# Single-residue variants of a minibinder against lactoylglutathione lyase

The target is lactoylglutathione lyase from Chloroflexota.

Target sequence: MSIKKIDHIAIVVEELERALGVYRDALGMAVTDVREMPEQDVKMAFLPTGDSEIELLEPLSAESGIGRYLAKRGEGLHHICLEVDDIEATLADLKAKGAQLIDETPKQGAYGRIAFIHPKGAHGVLIELVERT

Starting binder: SSEDEDILIGQISAAIFKYYDSAYREAAALTDPARARDALRRVVGGIDVTLGELADNDHPHVSRAKSDLRGIRADAQALLTRLEREAAQ

Backbone model:
């Protein structure tokens, strides 16, 4: 099992442009893309740093999953995604160590496979694992 | 609690959608047609597997995510079909 890097950190914000005042304007981070996805009720900004990325998520409705997160938990960390070298081996090792997994086997994905660790097993943080080819 | 689980399901659904949306956009931006076709095949195939895994899950956030994934799949398949046709000329 080897964690290669933080792939991205997703952060829920009330208003994207106000958050960019901090991340883009004060911290000087580049913004490579800003996308509004009305079907998913979200607006997103993508801010790369090194080999990692910050993703800012603004819900466009209170009923969306991100909107319900914002209403209950407020602004802040949504999830952390970690890139792993071998997701099946990583999940097997985590299971053997008693980690609370949402996915005992990886979901198939376009870049490789993904899986999730339950926040109860990670001190309240939803962790995504991604294996890239 | 039931509310906490509902929120978690929404978080996971959003992360899965974002994963595939990003995968599609990166594949569509590739300039090498052979690499683009390979990446698009992986997007379509991955979505199909994910939809199969979620087939019996009727939670509203999951149902919404499945519908949205079908939209990405349609876009990816349309582009893949076009690129495969061009390669056959």
């Amino acid at each position: 099992m080897s964690i290669k890097k933080i792939d991205h950190i997703a952060i829920v914000v009330e208003e994207l442009e106000r958050a960019l005042g901090v991340y883009r304007d004060a911290l000087g981070m580049a913004v490579t893309d800003v996308r509004e996805m009305p079907e998913q009720d979200v607006k997103m900004a993508f801010l790369p740093t090194g080999d990692s990325e910050i993703e800012l998520l603004e819900p466009l409705s209170a009923e969306s999953g991100i909107g319900r997160y914002l209403a209950k938990r407020g602004e802040g960390l949504h999830h952390i995604c970690l890139e792993v070298d071998d997701i099946e081996a990583t999940l097997a090792d985590l299971k053997a160590k008693g980690a609370q997994l949402i996915d005992e086997t990886p979901k198939q994905g376009a870049y490789g496979r993904i899986a999730f660790i339950h926040p109860k097993g990670a001190h309240g943080v939803l962790i995504e694992l991604v294996e890239r080819t | 609690s039931s509310e906490d689980e509902d929120i978690l399901i929404g978080q996971i659904s959003a992360a899965i959608f974002k994963y595939y949306d990003s995968a599609y956009r990166e594949a569509a931006a590739l300039t090498d047609p052979a690499r683009a076709r390979d990446a698009l095949r992986r997007v379509v195939g991955g979505i199909d597997v994910t939809l199969g895994e979620l087939a019996d899950n009727d939670h509203p956030h999951v149902s919404r995510a499945k519908s949205d994934l079908r939209g990405i799949r349609a876009d990816a398949q349309a582009l893949l079909t076009r690129l495969e046709r061009e390669a056959a000329q």

Nothing here is measured experimentally: all structures and effects on binding are computed predictions.

## 1. p.Ile12Phe

The starting binder is the first template, the design on which a swap is made and against which it is judged. Its Ile12, in helix 1, lies against target Ile102, Phe116 and Leu126 and here becomes phenylalanine. In predicted binding, p.Ile12Phe is a large regression from the template. The variant cannot be placed reliably on the target, possibly because the ring is too bulky for this hydrophobic patch. Ile12 stays.

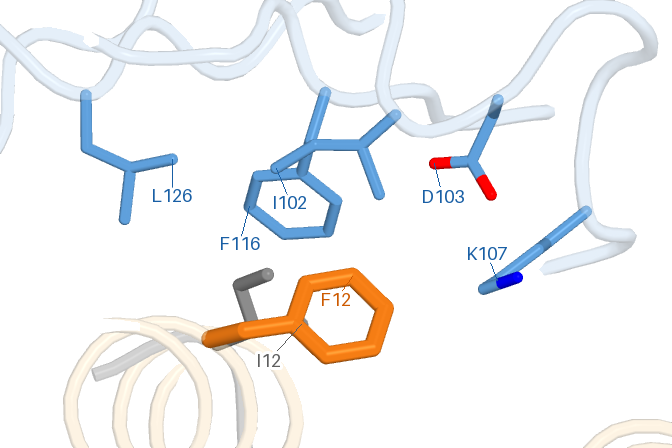
The p.Ile12Phe site, with the old side chain in gray, the new one in orange, and target residues including Ile102, Phe116 and Leu126 in blue. Each close-up shows one of several predicted models, with close polar atoms joined by dashes; the text counts only contacts that most of the models share.

## 2. p.Ile12Asp

Aspartate replaces the same isoleucine, facing the same patch. For p.Ile12Asp, the computed verdict on binding is unfavorable, and the swap is dropped. The binder adopts a different pose, in which Asp12 only grazes target Lys120 and Gly124. The cost of burying a charge among nonpolar side chains probably drives the shift.

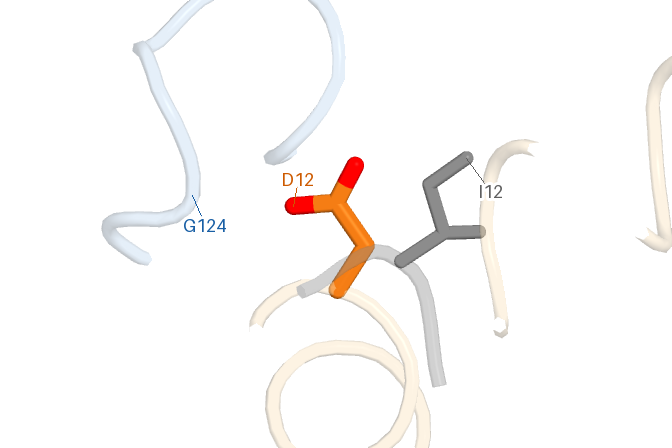
The p.Ile12Asp site and target Gly124, with the old binder superimposed on the new pose.

## 3. p.Val49Glu

Binder Val49, in helix 2, rests on target Gln108 and is changed to glutamate. Next to the template, this variant is predicted to bind about equally well, so valine stays. Glu49 finds no lasting partner, which suggests that the valine contact matters little. Elsewhere, binder Phe17 gains contact with target Glu39, while binder Ile12 loses target Leu126.

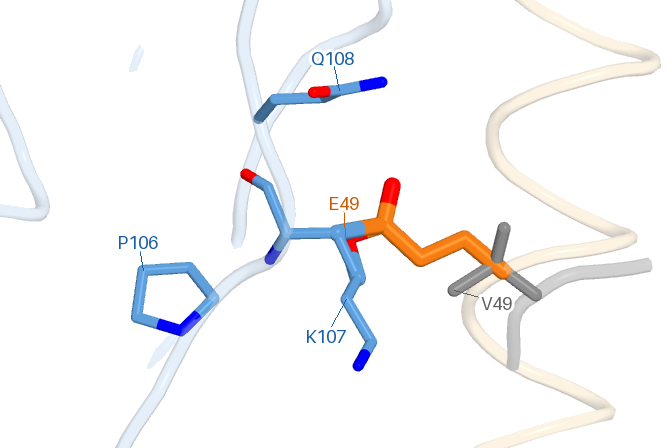
The p.Val49Glu site with target Pro106, Lys107 and Gln108.

## 4. p.Ala14Phe

Phenylalanine replaces binder Ala14, a helix 1 residue that touches target Ile66. Given p.Ala14Phe, modelled binding rises sharply. Phe14 keeps that contact and also reaches target Met44 and Leu57, although the salt bridge from binder Asp6 to target Arg68 is lost. A larger hydrophobic side chain probably fills space that a methyl group leaves empty. This variant becomes the template.

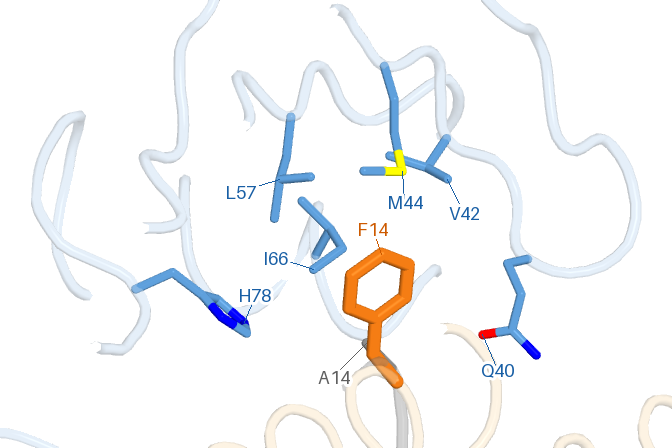
The p.Ala14Phe site with target residues including Met44, Leu57 and Ile66.

## 5. p.Tyr19Asn

In the current template, Tyr19 of helix 1 sits against target Ile114 and Val130; it is swapped for asparagine. Predicted binding with p.Tyr19Asn improves greatly. Asn19 contacts target Tyr111 and hydrogen-bonds to target Glu128. Binder Phe14, Lys18 and Tyr20 also gain contacts, with target Val42, Met37 and Gly109 respectively. The small amide may both suit the nearby carboxylate and let the helix settle more closely. The template now carries p.Ala14Phe/p.Tyr19Asn.

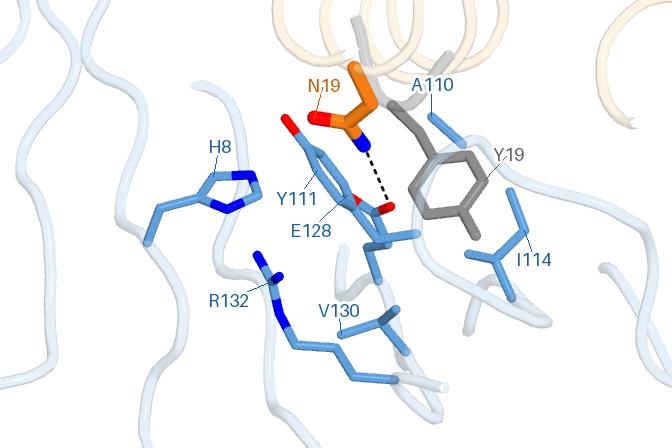
The p.Tyr19Asn site with target residues including Tyr111, Ile114, Glu128 and Val130.

## 6. p.Ala23Val

Binder Ala23, in helix 1, touches target Tyr111 and hydrogen-bonds to it through the binder backbone. For p.Ala23Val, the model expects binding to hold. Val23 contacts target Ala110 as well as Tyr111 but lacks the hydrogen bond, so gain and loss may cancel. The template keeps alanine.

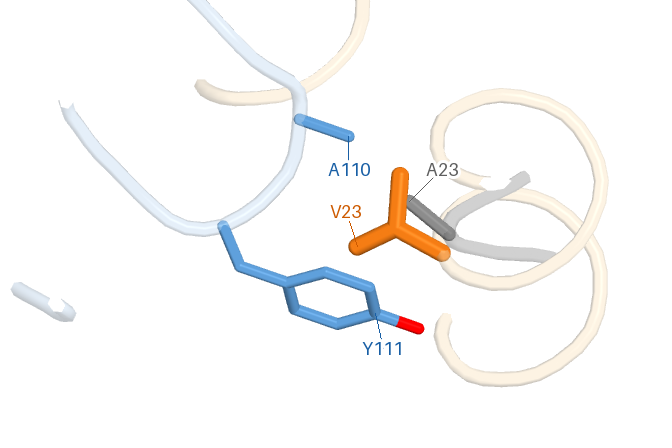
The p.Ala23Val site with target Ala110 and Tyr111.

## 7. p.Glu53Asp

Binder Glu53, in helix 2, lies along target Lys107 and Gln108 and hydrogen-bonds to the latter's backbone. Shortening it to aspartate brings essentially no predicted change from the template. Asp53 loses the packing but preserves the hydrogen bond, so the extra methylene appears dispensable. The swap is not carried forward.

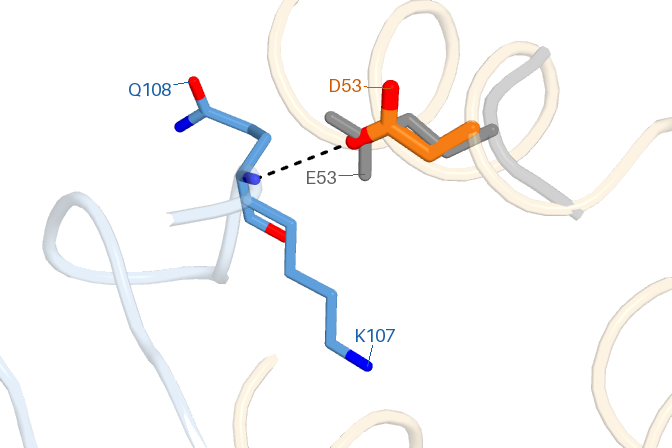
The p.Glu53Asp site with target Lys107 and Gln108.

## 8. p.His61Asn

Asparagine replaces binder His61, a helix 3 residue in marginal contact with target Gly65 and Arg68. The computed verdict on p.His61Asn is neutral, and histidine stays. Asn61 merely brushes target Arg68; the position is probably too peripheral for this exchange to matter.

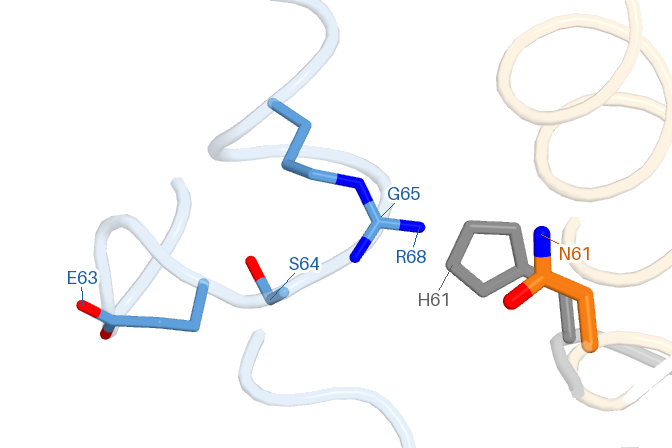
The p.His61Asn site with target residues including Gly65 and Arg68.

## 9. p.Arg25Tyr

Binder Arg25, in helix 1, lies against target Arg35, bringing like charges together. Compared with the template, the p.Arg25Tyr variant is expected to bind about as well and is not adopted. Tyr25 keeps the contact without the charge, while binder Phe17 loses target Met37. Any relief of repulsion seems to be small or offset.

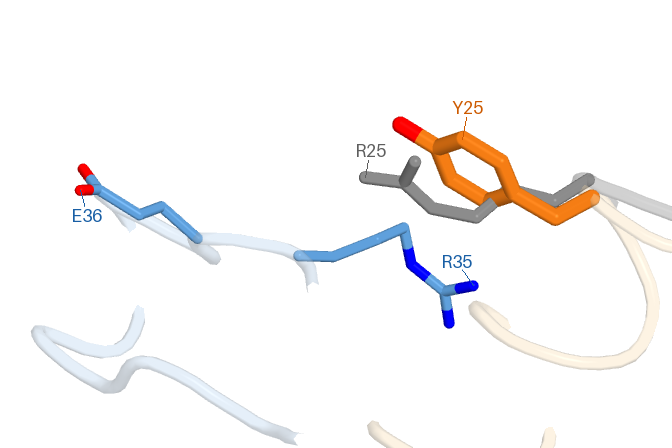
The p.Arg25Tyr site with target Arg35 and Glu36.

## 10. p.Asp68Arg

Binder Asp68, in helix 3, touches target Glu39 and hydrogen-bonds to target Gln40. With its charge reversed by p.Asp68Arg, modelled binding stays level. The new arginine contacts both residues and hydrogen-bonds to the Glu39 backbone. Binder Arg64 loses its own bond to that backbone, and binder Lys18 loses target Met37, so the swap may simply trade interactions. Aspartate is retained.

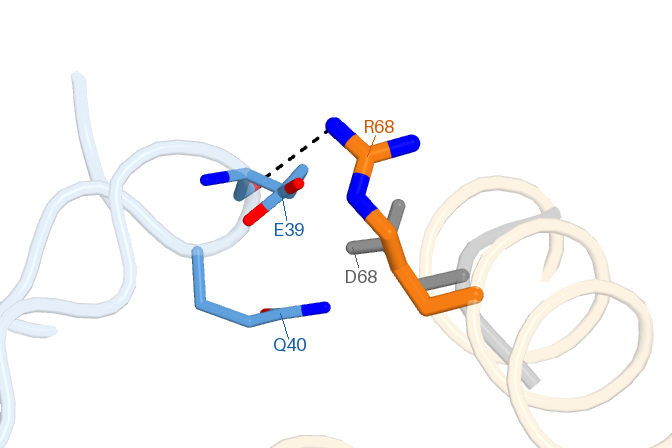
The p.Asp68Arg site with target Glu39 and Gln40.

## 11. p.Gln11Ala

Binder Gln11, in helix 1, nestles against target Tyr69, His78 and Leu126 and hydrogen-bonds to the His78 backbone. Predicted binding with p.Gln11Ala holds. Ala11 retains only the packing with His78, and binder Lys18 parts from target Met37. The contacts do not explain why these losses cost so little. The template is unchanged.

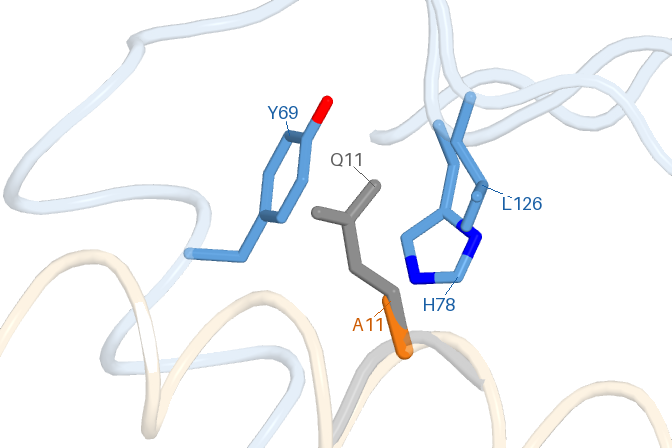
The p.Gln11Ala site with target Tyr69, His78 and Leu126.

## 12. p.Asp68Ser

Serine now replaces binder Asp68, the neighbor of target Glu39 and Gln40. The model expects binding to remain about the same, and the swap is set aside. Ser68 hydrogen-bonds to both residues, and the backbone of binder Arg64 gains a bond to target Gln40. Binder Lys18 and Asp21 both lose target Met37. Position 68 apparently needs no particular charge.

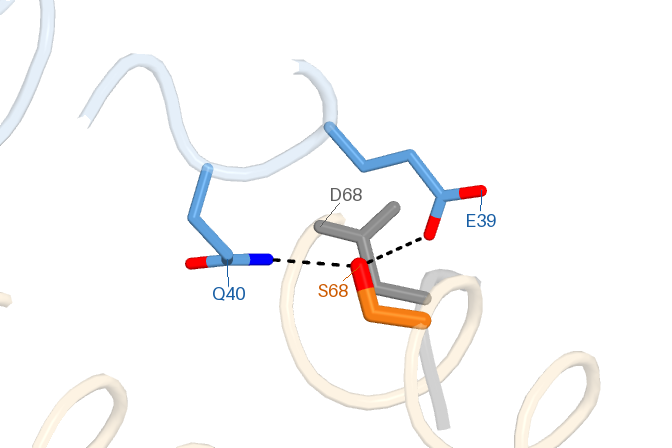
The p.Asp68Ser site with target Glu39 and Gln40.

## 13. p.Asp21Asn

Binder Asp21, in helix 1, forms a salt bridge with target Arg35, touches target Met37 and sits near the like charge of target Glu39. In the prediction, p.Asp21Asn amounts to no real change from the template, which stands. Asn21 hydrogen-bonds to Arg35 and still touches Met37. Neutralizing the residue plausibly removes an attraction and a repulsion together.

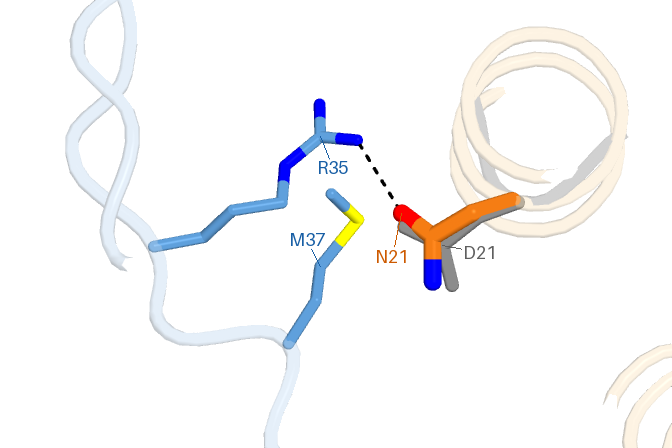
The p.Asp21Asn site with target Arg35 and Met37.

## 14. p.Phe14Ile

Isoleucine replaces binder Phe14, which in the template contacts target Gln40, Val42, Met44, Leu57 and Ile66. The predicted verdict on binding is neutral. Ile14 touches only Ile66, as alanine did, so the contacts alone do not account for the result. Hydrophobic bulk beyond alanine may matter more than the ring's particular partners. Phenylalanine stays.

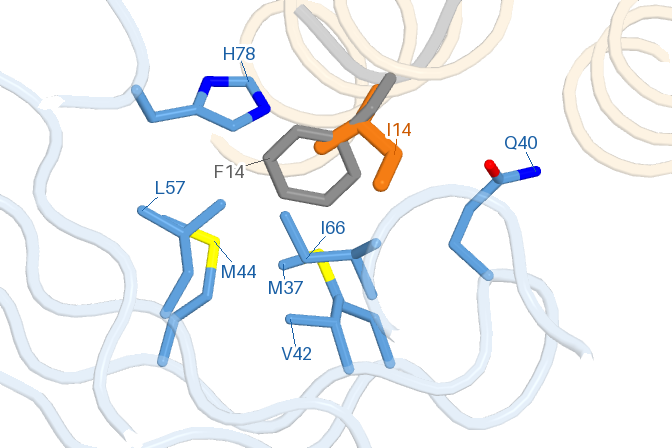
The p.Phe14Ile site with target residues including Val42, Met44, Leu57 and Ile66.

## 15. p.Ile12Val

This swap trims a carbon from binder Ile12, where it meets target Ile102, Phe116 and Leu126. Beside the template, the variant is modelled to bind about equally well. Val12 keeps Phe116 and Leu126 but not Ile102, while binder Ile16 and Lys18 lose target Ile114 and Met37 respectively. Valine probably preserves the compact aliphatic character that phenylalanine and aspartate lack. The template retains isoleucine.

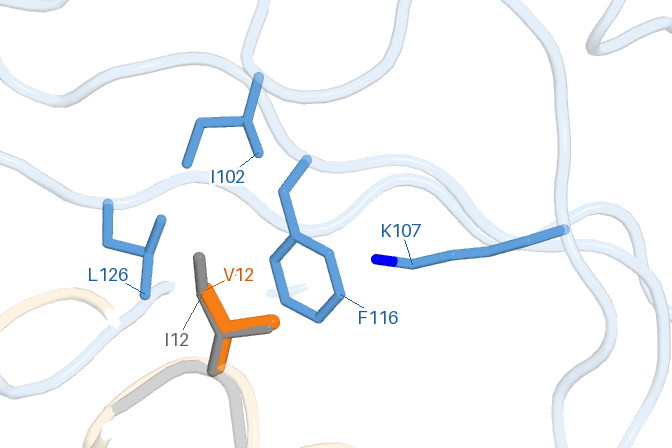
The p.Ile12Val site with target Ile102, Lys107, Phe116 and Leu126.

## 16. p.Val49Thr

Threonine introduces a hydroxyl where binder Val49 meets target Gln108. Given p.Val49Thr, computed binding stays level, and the swap is not kept. The similarly shaped Thr49 makes the same contact. Together with the glutamate variant, this suggests a permissive position.

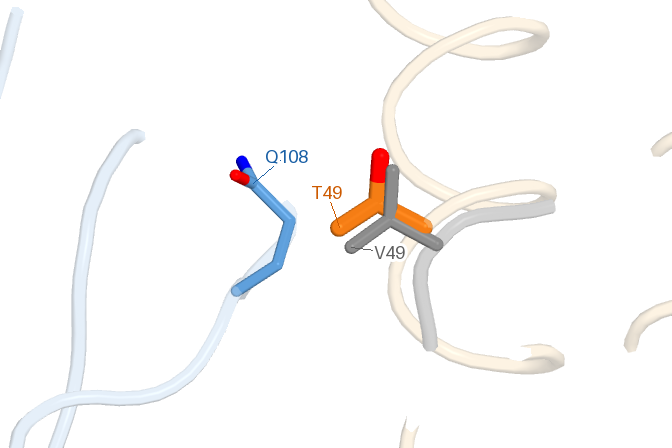
The p.Val49Thr site with target Gln108.

## 17. p.Asp21Val

Valine replaces binder Asp21, which pairs with target Arg35 beside target Met37 and Glu39. Expected binding with p.Asp21Val holds steady. Val21 contacts only Met37, and binder Lys18 gains a hydrogen bond to target His8. As with asparagine, losing the salt bridge may be balanced by losing the repulsion. Aspartate remains in the template.

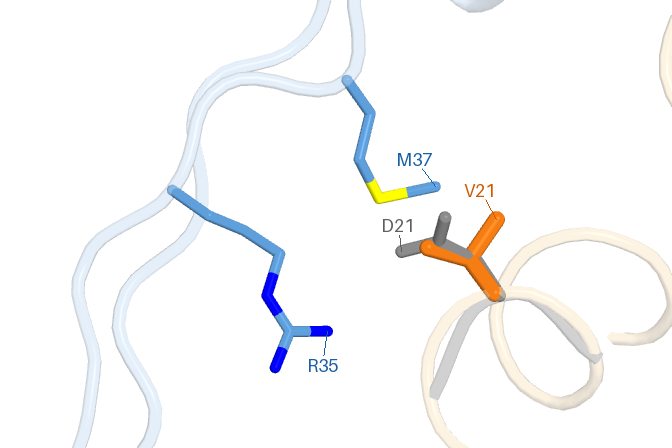
The p.Asp21Val site with target Arg35 and Met37.

## 18. p.Gln11Lys

Lysine replaces binder Gln11 against target Tyr69, His78 and Leu126. For p.Gln11Lys, the model expects binding to hold, leaving the template as it is. Lys11 reproduces the packing and the hydrogen bond to the His78 backbone, probably because it too offers a long chain ending in a donor.

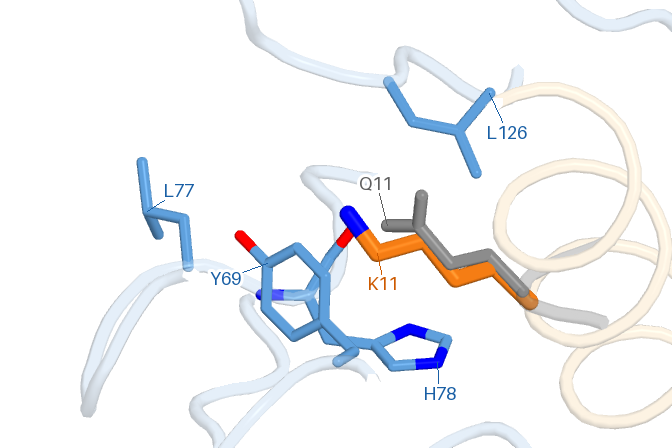
The p.Gln11Lys site with target Tyr69, Leu77, His78 and Leu126.

## Best design and target preferences

The best design is p.Ala14Phe/p.Tyr19Asn, which has a confidently modelled interface and is predicted to bind far better than the starting binder.

Final sequence: SSEDEDILIGQISFAIFKNYDSAYREAAALTDPARARDALRRVVGGIDVTLGELADNDHPHVSRAKSDLRGIRADAQALLTRLEREAAQ

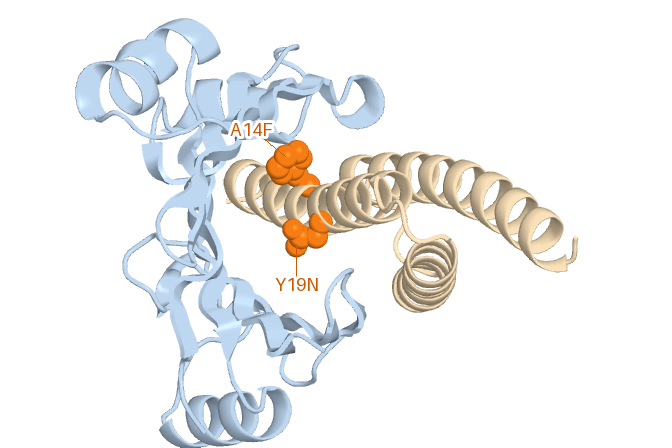
The whole final complex, with the target in pale blue, the binder in pale orange, and binder Phe14 and Asn19 as orange spheres.

Helix 1 carries most of the interface, and the predictions are most sensitive to its positions 12, 14 and 19. At 12 they favor isoleucine or valine against target Phe116 and Leu126. At 14 they favor a hydrophobic residue larger than alanine near target Ile66, with phenylalanine and isoleucine performing alike. At 19 they strongly prefer asparagine, which hydrogen-bonds to target Glu128, over tyrosine.

Binder Leu8, Ile16 and Phe17 add hydrophobic packing, and binder Lys18 forms a salt bridge with target Glu55, but no variant tests these residues. Binder positions 11, 21, 23, 25, 49, 53, 61 and 68 accept the swaps tried without predicted gain, even when a hydrogen bond or charge changes. The predictions argue against a bulky ring or an acidic side chain at 12, a side chain as small as alanine at 14, and tyrosine at 19.